Biochemist: The target is the bacterial addiction module toxin RelE.

Target sequence: MKPIKFVATALDDLREFPLVVRRECGYQLDRAQHGLEPADWKAMPGVGLGVREIRVRDHTGAFRVIYAAKLADYVYVLHCFQKKSQKTSAADLNLAAKRLAQVVAEIKEGER

Starting minibinder sequence: MSEEERLAEEFAKVAKKLKKDPNNSKLKKKAKKIAKKLGKKLIKKAKRRGENWEIIEGLLYKSLEFIEKGEDLTDLAKIFKLHAKQ

Structure prediction before any mutation:
Amino acid sequence: MKPIKFVATALDDLREFPLVVRRECGYQLDRAQHGLEPADWKAMPGVGLGVREIRVRDHTGAFRVIYAAKLADYVYVLHCFQKKSQKTSAADLNLAAKRLAQVVAEIKEGER
Amino acid sequence: MSEEERLAEEFAKVAKKLKKDPNNSKLKKKAKKIAKKLGKKLIKKAKRRGENWEIIEGLLYKSLEFIEKGEDLTDLAKIFKLHAKQ
Repeated sequence: MKPIKFVATALDDLREFPLVVRRECGYQLDRAQHGLEPADWKAMPGVGLGVREIRVRDHTGAFRVIYAAKLADYVYVLHCFQKKSQKTSAADLNLAAKRLAQVVAEIKEGER
Repeated sequence: MSEEERLAEEFAKVAKKLKKDPNNSKLKKKAKKIAKKLGKKLIKKAKRRGENWEIIEGLLYKSLEFIEKGEDLTDLAKIFKLHAKQ
């Protein structure tokens, strides 16, 4: 089972999700920690190699959890957000990419 | 052996019985009671350690759903054992 790291505000953002959505996201992240695929996910090659988006919805909206599981021995949760349109916004993609870059830099620093 | 480890073993035993009799209401009630007690203890432990209790909350909620629906609990029981050892 890979341990999980929430990057920057990602955990706080997850905690703001509606209760039913947060519980579902927690279960899907547990699956990712065991090397299993979430029930509904999309590859995010525009953010980085091995980056995925967990997709959850309820009656209030569509929610997303962007994570990377192919870096070191952790599942890194990069960004948790509610979609405001049909497409994930450029701002959300850019934030996930920025946080991925931060994780990569931290991993390289720890290898020294 | 911790209380969490003991509860995880009890859950696994009930999960085996439910696999053979998935709609047994007494076994479902027992499984839900164990899952709630175990899940609450693991969440409290995670909160004390500053760890991601939301993951365990998700696991608890899904286990209650699977019990009610008569779904196979084998994988959930194994995952509960892994969390109980930490």

Structural biologist: Nothing here has been assayed; all structures and effects on binding are a model's predictions.

Biochemist: The first variant makes two binder substitutions, E54→L and G58→W. What happens?

Structural biologist: Both sit in helix 3. E54 forms a salt bridge with target R15 and lies against R22, while G58 only grazes target R23, G26 and Y27. The pair is predicted to destabilize the complex severely, so the starting design remains the current lead. No reliable binding mode emerges. Losing the charge pair or forcing an indole into a tight space could each be responsible.

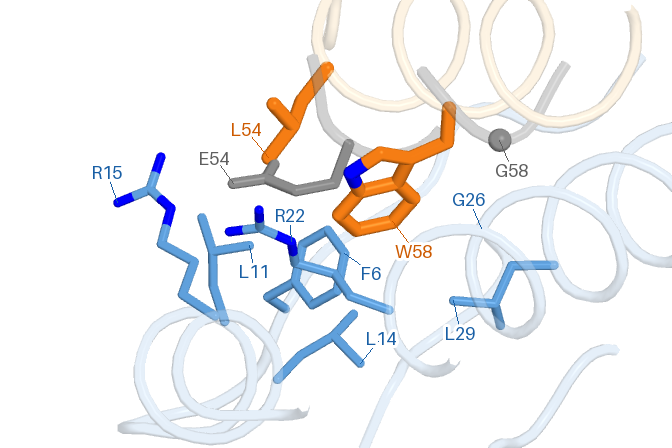
G58→W and E54→L near target R15, R22 and G26, with old side chains gray, new ones orange and target residues blue. Dashes in these pictures mark polar contacts in a single prediction; some don't hold up in repeat predictions, and the text doesn't count them.

Biochemist: What about N52→P?

Structural biologist: N52, in the loop before helix 3, rests against target F6. The modelled interface improves greatly, and this becomes the current lead. Proline keeps F6 and also reaches target I4 and L11. Its nonpolar ring probably suits that hydrophobic patch better than an amide does, and its restricted backbone may steady the start of the helix.

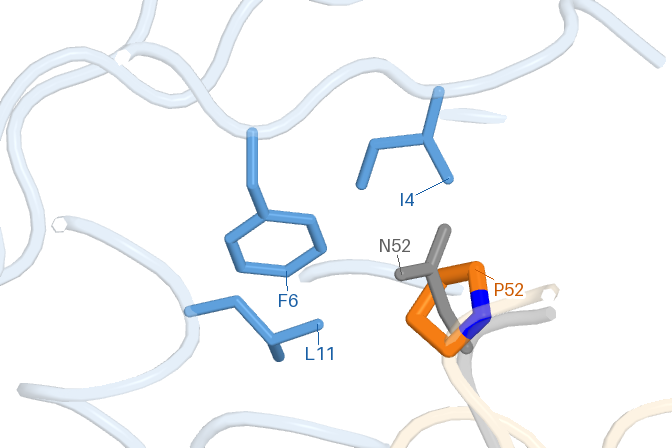
N52→P beside target I4, F6 and L11.

Biochemist: With proline in place, what do F66→M and I79→S do?

Structural biologist: F66 in helix 3 just brushes target Y27, and I79 in helix 4 leans on target H34. The predicted effect is positive, and both substitutions are carried forward. M66 still hardly meets Y27, whereas S79 stays against H34 and hydrogen bonds to it and to target D30. A hydroxyl plausibly fits this polar spot, though the two contributions cannot be separated.

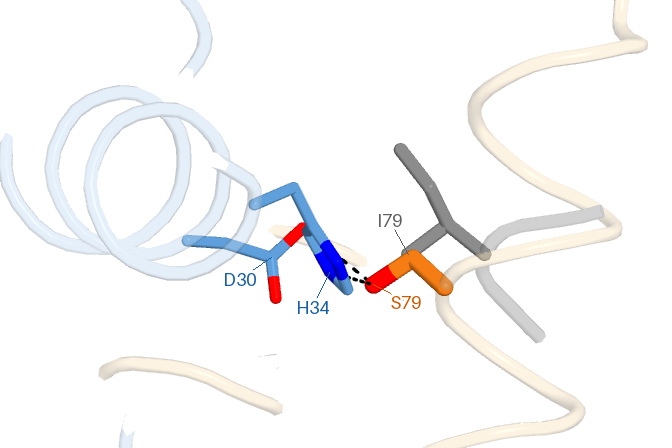
I79→S with target D30 and H34.

Biochemist: How does I55→Y fare?

Structural biologist: I55, in helix 3, nestles against target I4, L29 and D30. The modelled interface deteriorates sharply, so isoleucine stays. Tyrosine touches target I4, G26, D30 and Q33 but loses L29. Elsewhere, binder E54 gains target L14, and binder D75 pairs with target R31. Despite those additions, the long, polar-tipped ring seems a poor fit where a compact aliphatic group sat.

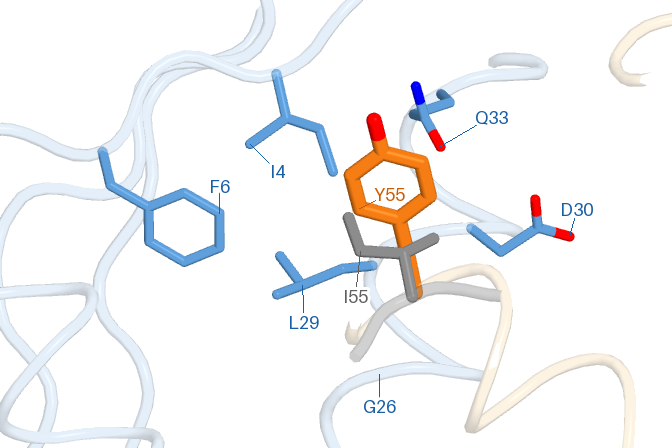
I55→Y among target I4, G26, L29, D30 and Q33.

Biochemist: And P52→L together with W53→E?

Structural biologist: In the current lead, P52 contacts target F6 and L11, and W53 in helix 3 lies along target R22. The predicted effect is strongly negative, and neither is kept. Leucine retains both partners, but E53 finds no lasting contact, even with arginines nearby. The cost may come from losing proline's rigidity, tryptophan's packing, or both.

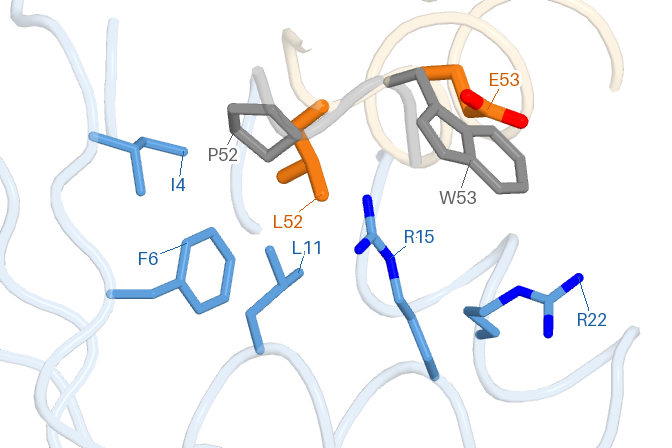
P52→L and W53→E near target F6, L11 and R22.

Biochemist: What does G58→I do alone?

Structural biologist: G58 skims target R23, G26 and Y27. Isoleucine is predicted to destabilize the complex greatly, and glycine stays. The binder can no longer be placed with confidence. Its helix probably passes so close to the target's around G26 that a branched side chain has no room.

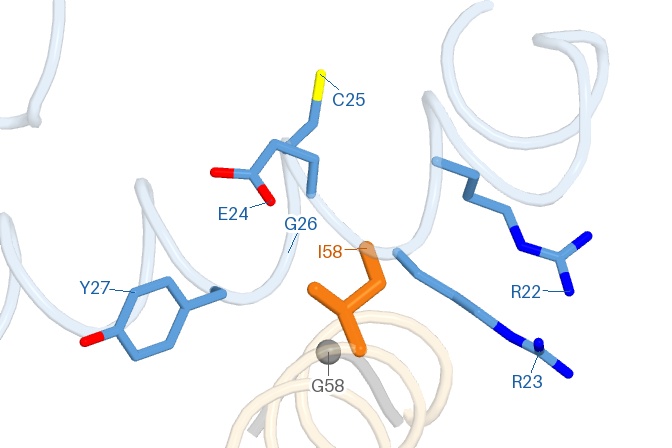
G58→I laid onto the current lead's pose, by target R23, G26 and Y27.

Biochemist: And G58→E at the same position?

Structural biologist: That puts a flexible acid where glycine faces those same three residues. Here the modelled interface deteriorates badly, leaving the current lead unchanged. E58 contacts target R22 and R23 and forms a salt bridge with R22, but other contacts rearrange: binder E54 loses its bridge to target R15, and binder P52 loses target L11. Making room seems to shift the helix, at a cost the new charge pair cannot repay.

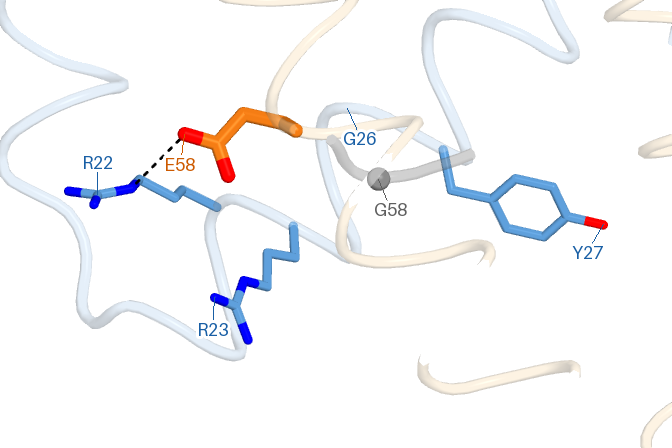
G58→E with target R22, R23, G26 and Y27.

Biochemist: What comes of combining K62→A, L76→N and L82→V?

Structural biologist: K62 in helix 3 forms a salt bridge with target E24 and touches Y27. In helix 4, L76 also meets Y27, and L82 contacts target M1 and H34. The trio is predicted to stabilize the complex and joins the current lead. A62 gives up the bridge but keeps Y27, N76 hydrogen bonds to Y27, and V82 keeps both partners. Binder L59 now reaches target D30, while binder D75 pairs with target R31 and touches L36. Trimming side chains may let the helices settle closer, but no single substitution can take the credit.

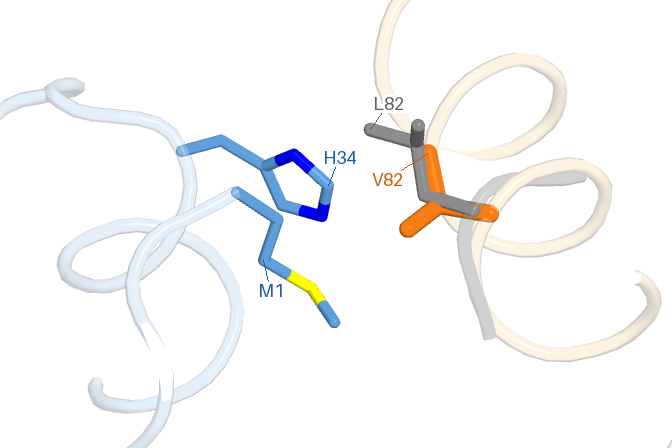
L82→V beside target M1 and H34.

Biochemist: What is the effect of Y61→F?

Structural biologist: Y61, in helix 3, lies against target R23. The predicted effect is neutral, so tyrosine is retained. Phenylalanine makes the same contact, which suggests the hydroxyl adds little.

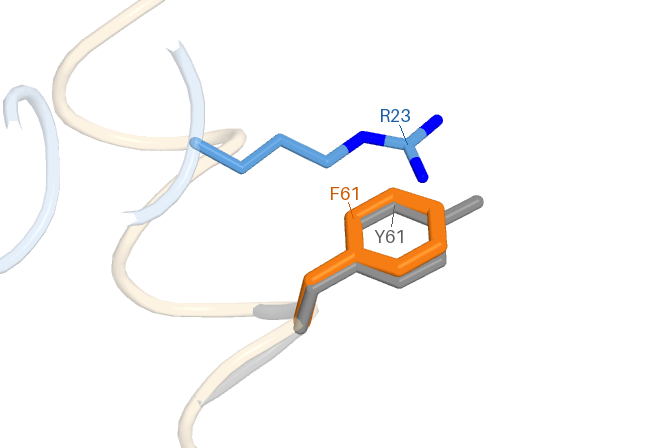
Y61→F next to target R23.

Biochemist: Suppose P52→L is paired with W53→D?

Structural biologist: P52 sits on target F6 and L11, while W53 now only brushes target R15 and R22. This variant is predicted to destabilize the complex and is set aside. L52 preserves the hydrophobic contacts, and D53 has no steady partner. Both variants with leucine here lose ground, consistent with a role for proline, but both also swap tryptophan for an acid.

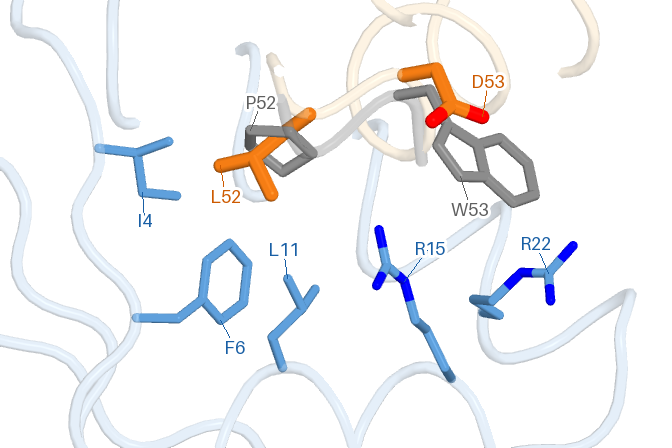
P52→L and W53→D near target F6, L11, R15 and R22.

Biochemist: What about the charge reversal E51→K?

Structural biologist: E51 is a loop residue with no persistent target contact. The modelled interface is essentially unchanged, and the current lead stands. Lysine finds no partner either, so charge probably matters little here.

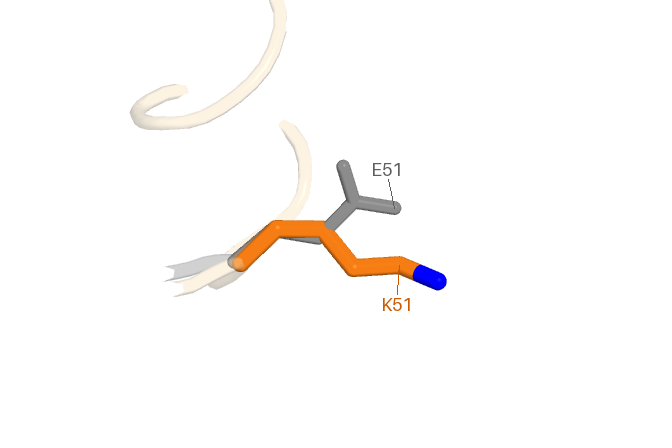
E51→K, with no target residue near enough to draw.

Biochemist: How do E54→K, E57→M and G58→S behave together?

Structural biologist: E54 pairs with target R15, E57 in the same helix pairs with target R22 and R23, and G58 lies lightly against the target helix. The effect is predicted to be strongly negative, and none is adopted. No dependable pose is found. Lysine would face like charges, methionine cannot form salt bridges, and serine may crowd the gap, so any of them could contribute.

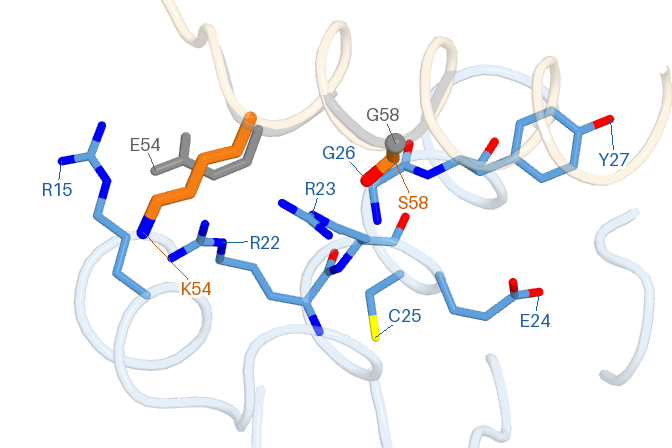
E54→K and G58→S laid onto the current lead's pose, near target R15, R22, R23 and G26.

Biochemist: And A62→L with M66→F?

Structural biologist: Both binder residues touch target Y27 in the current lead. The modelled complex is about as stable as before, so A62 and M66 remain. L62 spreads across target R23, E24 and Y27, and F66 keeps Y27, while binder L59 loses target D30. These positions appear to accept extra bulk without profiting from it.

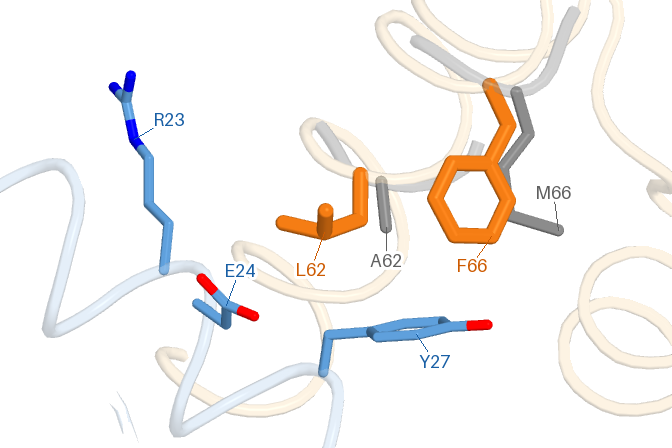
A62→L and M66→F beside target R23, E24 and Y27.

Biochemist: What happens with E57→D?

Structural biologist: E57 forms salt bridges with target R22 and R23 and also rests along R23. Shortening it has no appreciable predicted effect, and glutamate stays. Aspartate keeps both bridges, though the packing on R23 goes, as does binder N76's hydrogen bond to target Y27. The flexible arginines can presumably reach either acid.

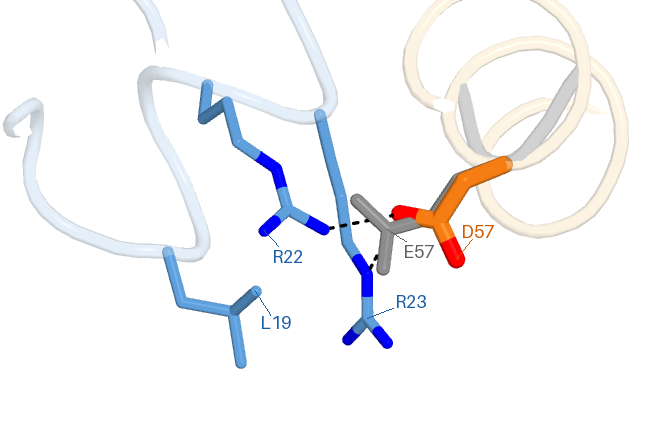
E57→D with target L19, R22 and R23.

Biochemist: What about I55→H, L59→Y and Y61→V?

Structural biologist: All lie in helix 3, with I55 against target L29 and D30, L59 against target Y27 and D30, and Y61 against target R23. The modelled interface deteriorates drastically, and the variant is dropped. Its placement is too uncertain to assign contacts. Histidine may repeat tyrosine's poor fit at binder position 55, but the other substitutions could also hurt.

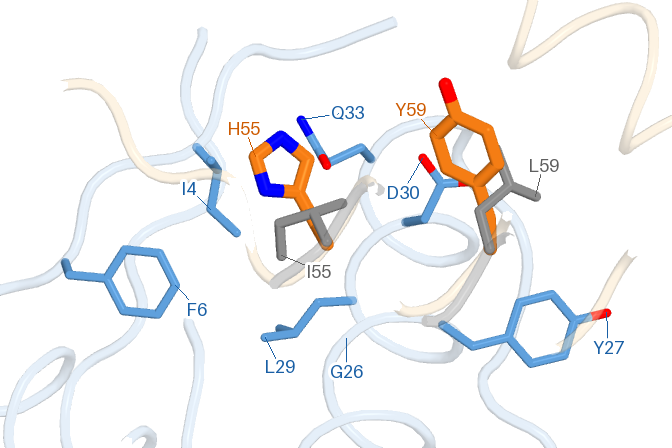
I55→H and L59→Y near target I4, Y27, L29 and D30.

Biochemist: And I55→E, G58→V and Y61→Q?

Structural biologist: I55 meets target L29 and D30, G58 grazes the stretch around target G26, and Y61 covers target R23. Together the substitutions are predicted to destabilize the complex severely, so the current lead holds. No convincing arrangement appears. An acid beside target D30 may be repelled, and valine probably crowds binder position 58, though neither is tested alone.

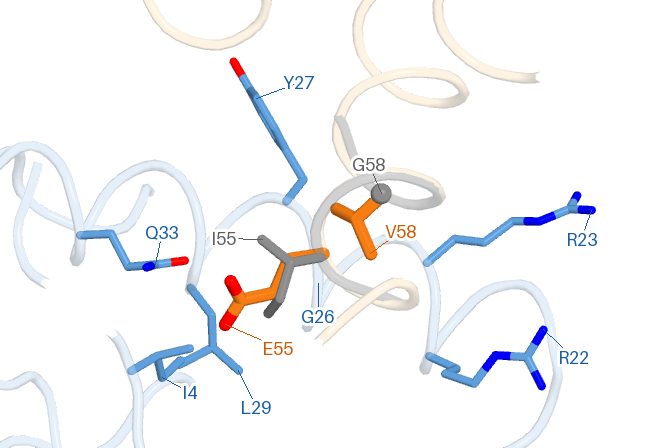
I55→E and G58→V laid onto the current lead's pose, by target I4, G26, Y27 and L29.

Biochemist: How does N76→S compare?

Structural biologist: N76 hydrogen bonds to target Y27. The modelled interface fares about the same, and asparagine is kept. Serine makes no steady contact, and binder L59 slips off target D30, so neither interaction seems essential.

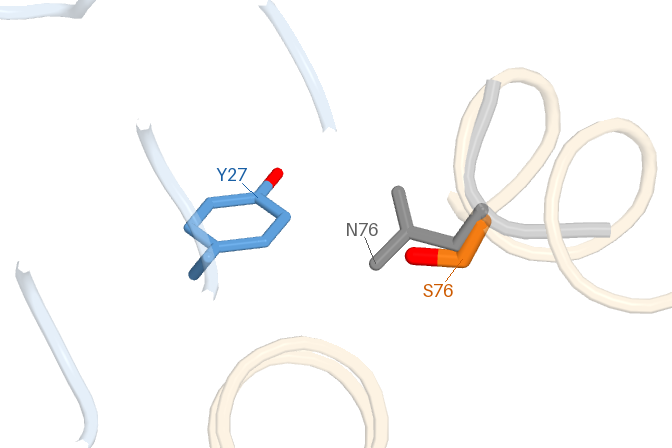
N76→S near target Y27.

Biochemist: What do E54→R, L59→M and V82→M give?

Structural biologist: E54 lies against target R15 and R22, bridging to R15. L59 touches target Y27 and D30, and V82 touches target M1 and H34. The predicted effect is heavily negative, and none is carried forward. The binder has no well-defined pose. Arginine facing two arginines suggests repulsion, although the methionines cannot be cleared.

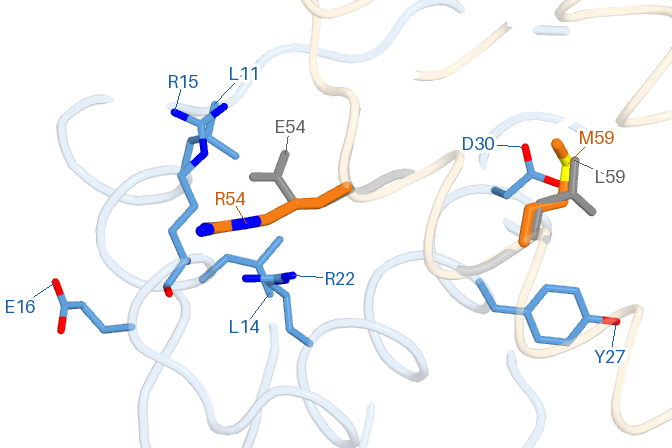
E54→R and L59→M laid onto the current lead's pose, near target R15, R22, Y27 and D30.

Biochemist: And E57→Q?

Structural biologist: This removes the charge that pairs with target R22 and R23. Predicted stability hardly moves, and the current lead is retained. Glutamine hydrogen bonds to R22 and still lies along R23, so a neutral polar group appears sufficient.

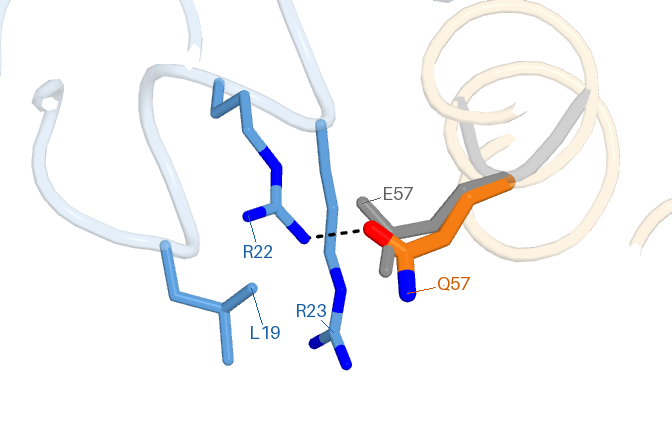
E57→Q with target L19, R22 and R23.

Biochemist: Which design comes out best overall?

Structural biologist: The one carrying N52→P, K62→A, F66→M, L76→N, I79→S and L82→V. Its interface is modelled with confidence, and the complex is predicted to be far more stable than the starting one.

Final sequence: MSEEERLAEEFAKVAKKLKKDPNNSKLKKKAKKIAKKLGKKLIKKAKRRGEPWEIIEGLLYASLEMIEKGEDLTDNAKSFKVHAKQ

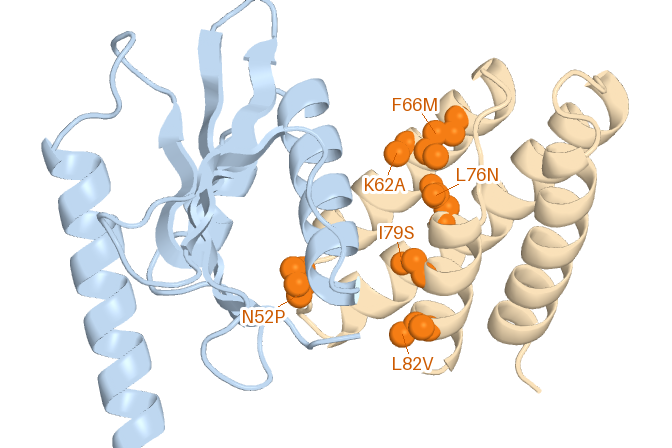
The whole final complex, with the target pale blue, the binder pale orange and side chains that differ from the start as orange spheres.

Biochemist: So what does this target want from a binder?

Structural biologist: The predictions favor proline at binder position 52, against target F6 and L11, a compact hydrophobic isoleucine at 55, against target L29, and glycine at 58, where the helices seem to pass closest. They also favor keeping binder E54 opposite target R15, and keeping binder W53, though neither is ever changed alone. In helix 4, the preferred design offers S79 and H83 as hydrogen-bond partners for target D30, D75 for target R31, and V82 against target M1 and H34, with their individual worth unresolved.

There is latitude elsewhere in the binder: position 57 accepts either acid or glutamine, 61 tyrosine or phenylalanine, 76 asparagine or serine, and 51 either charge. The predictions argue against added bulk at 58, a large polar ring at 55 and, less directly, a positive charge at 54. Extra contacts alone bring no assured predicted gain, especially when they disturb the close fit of helix 3.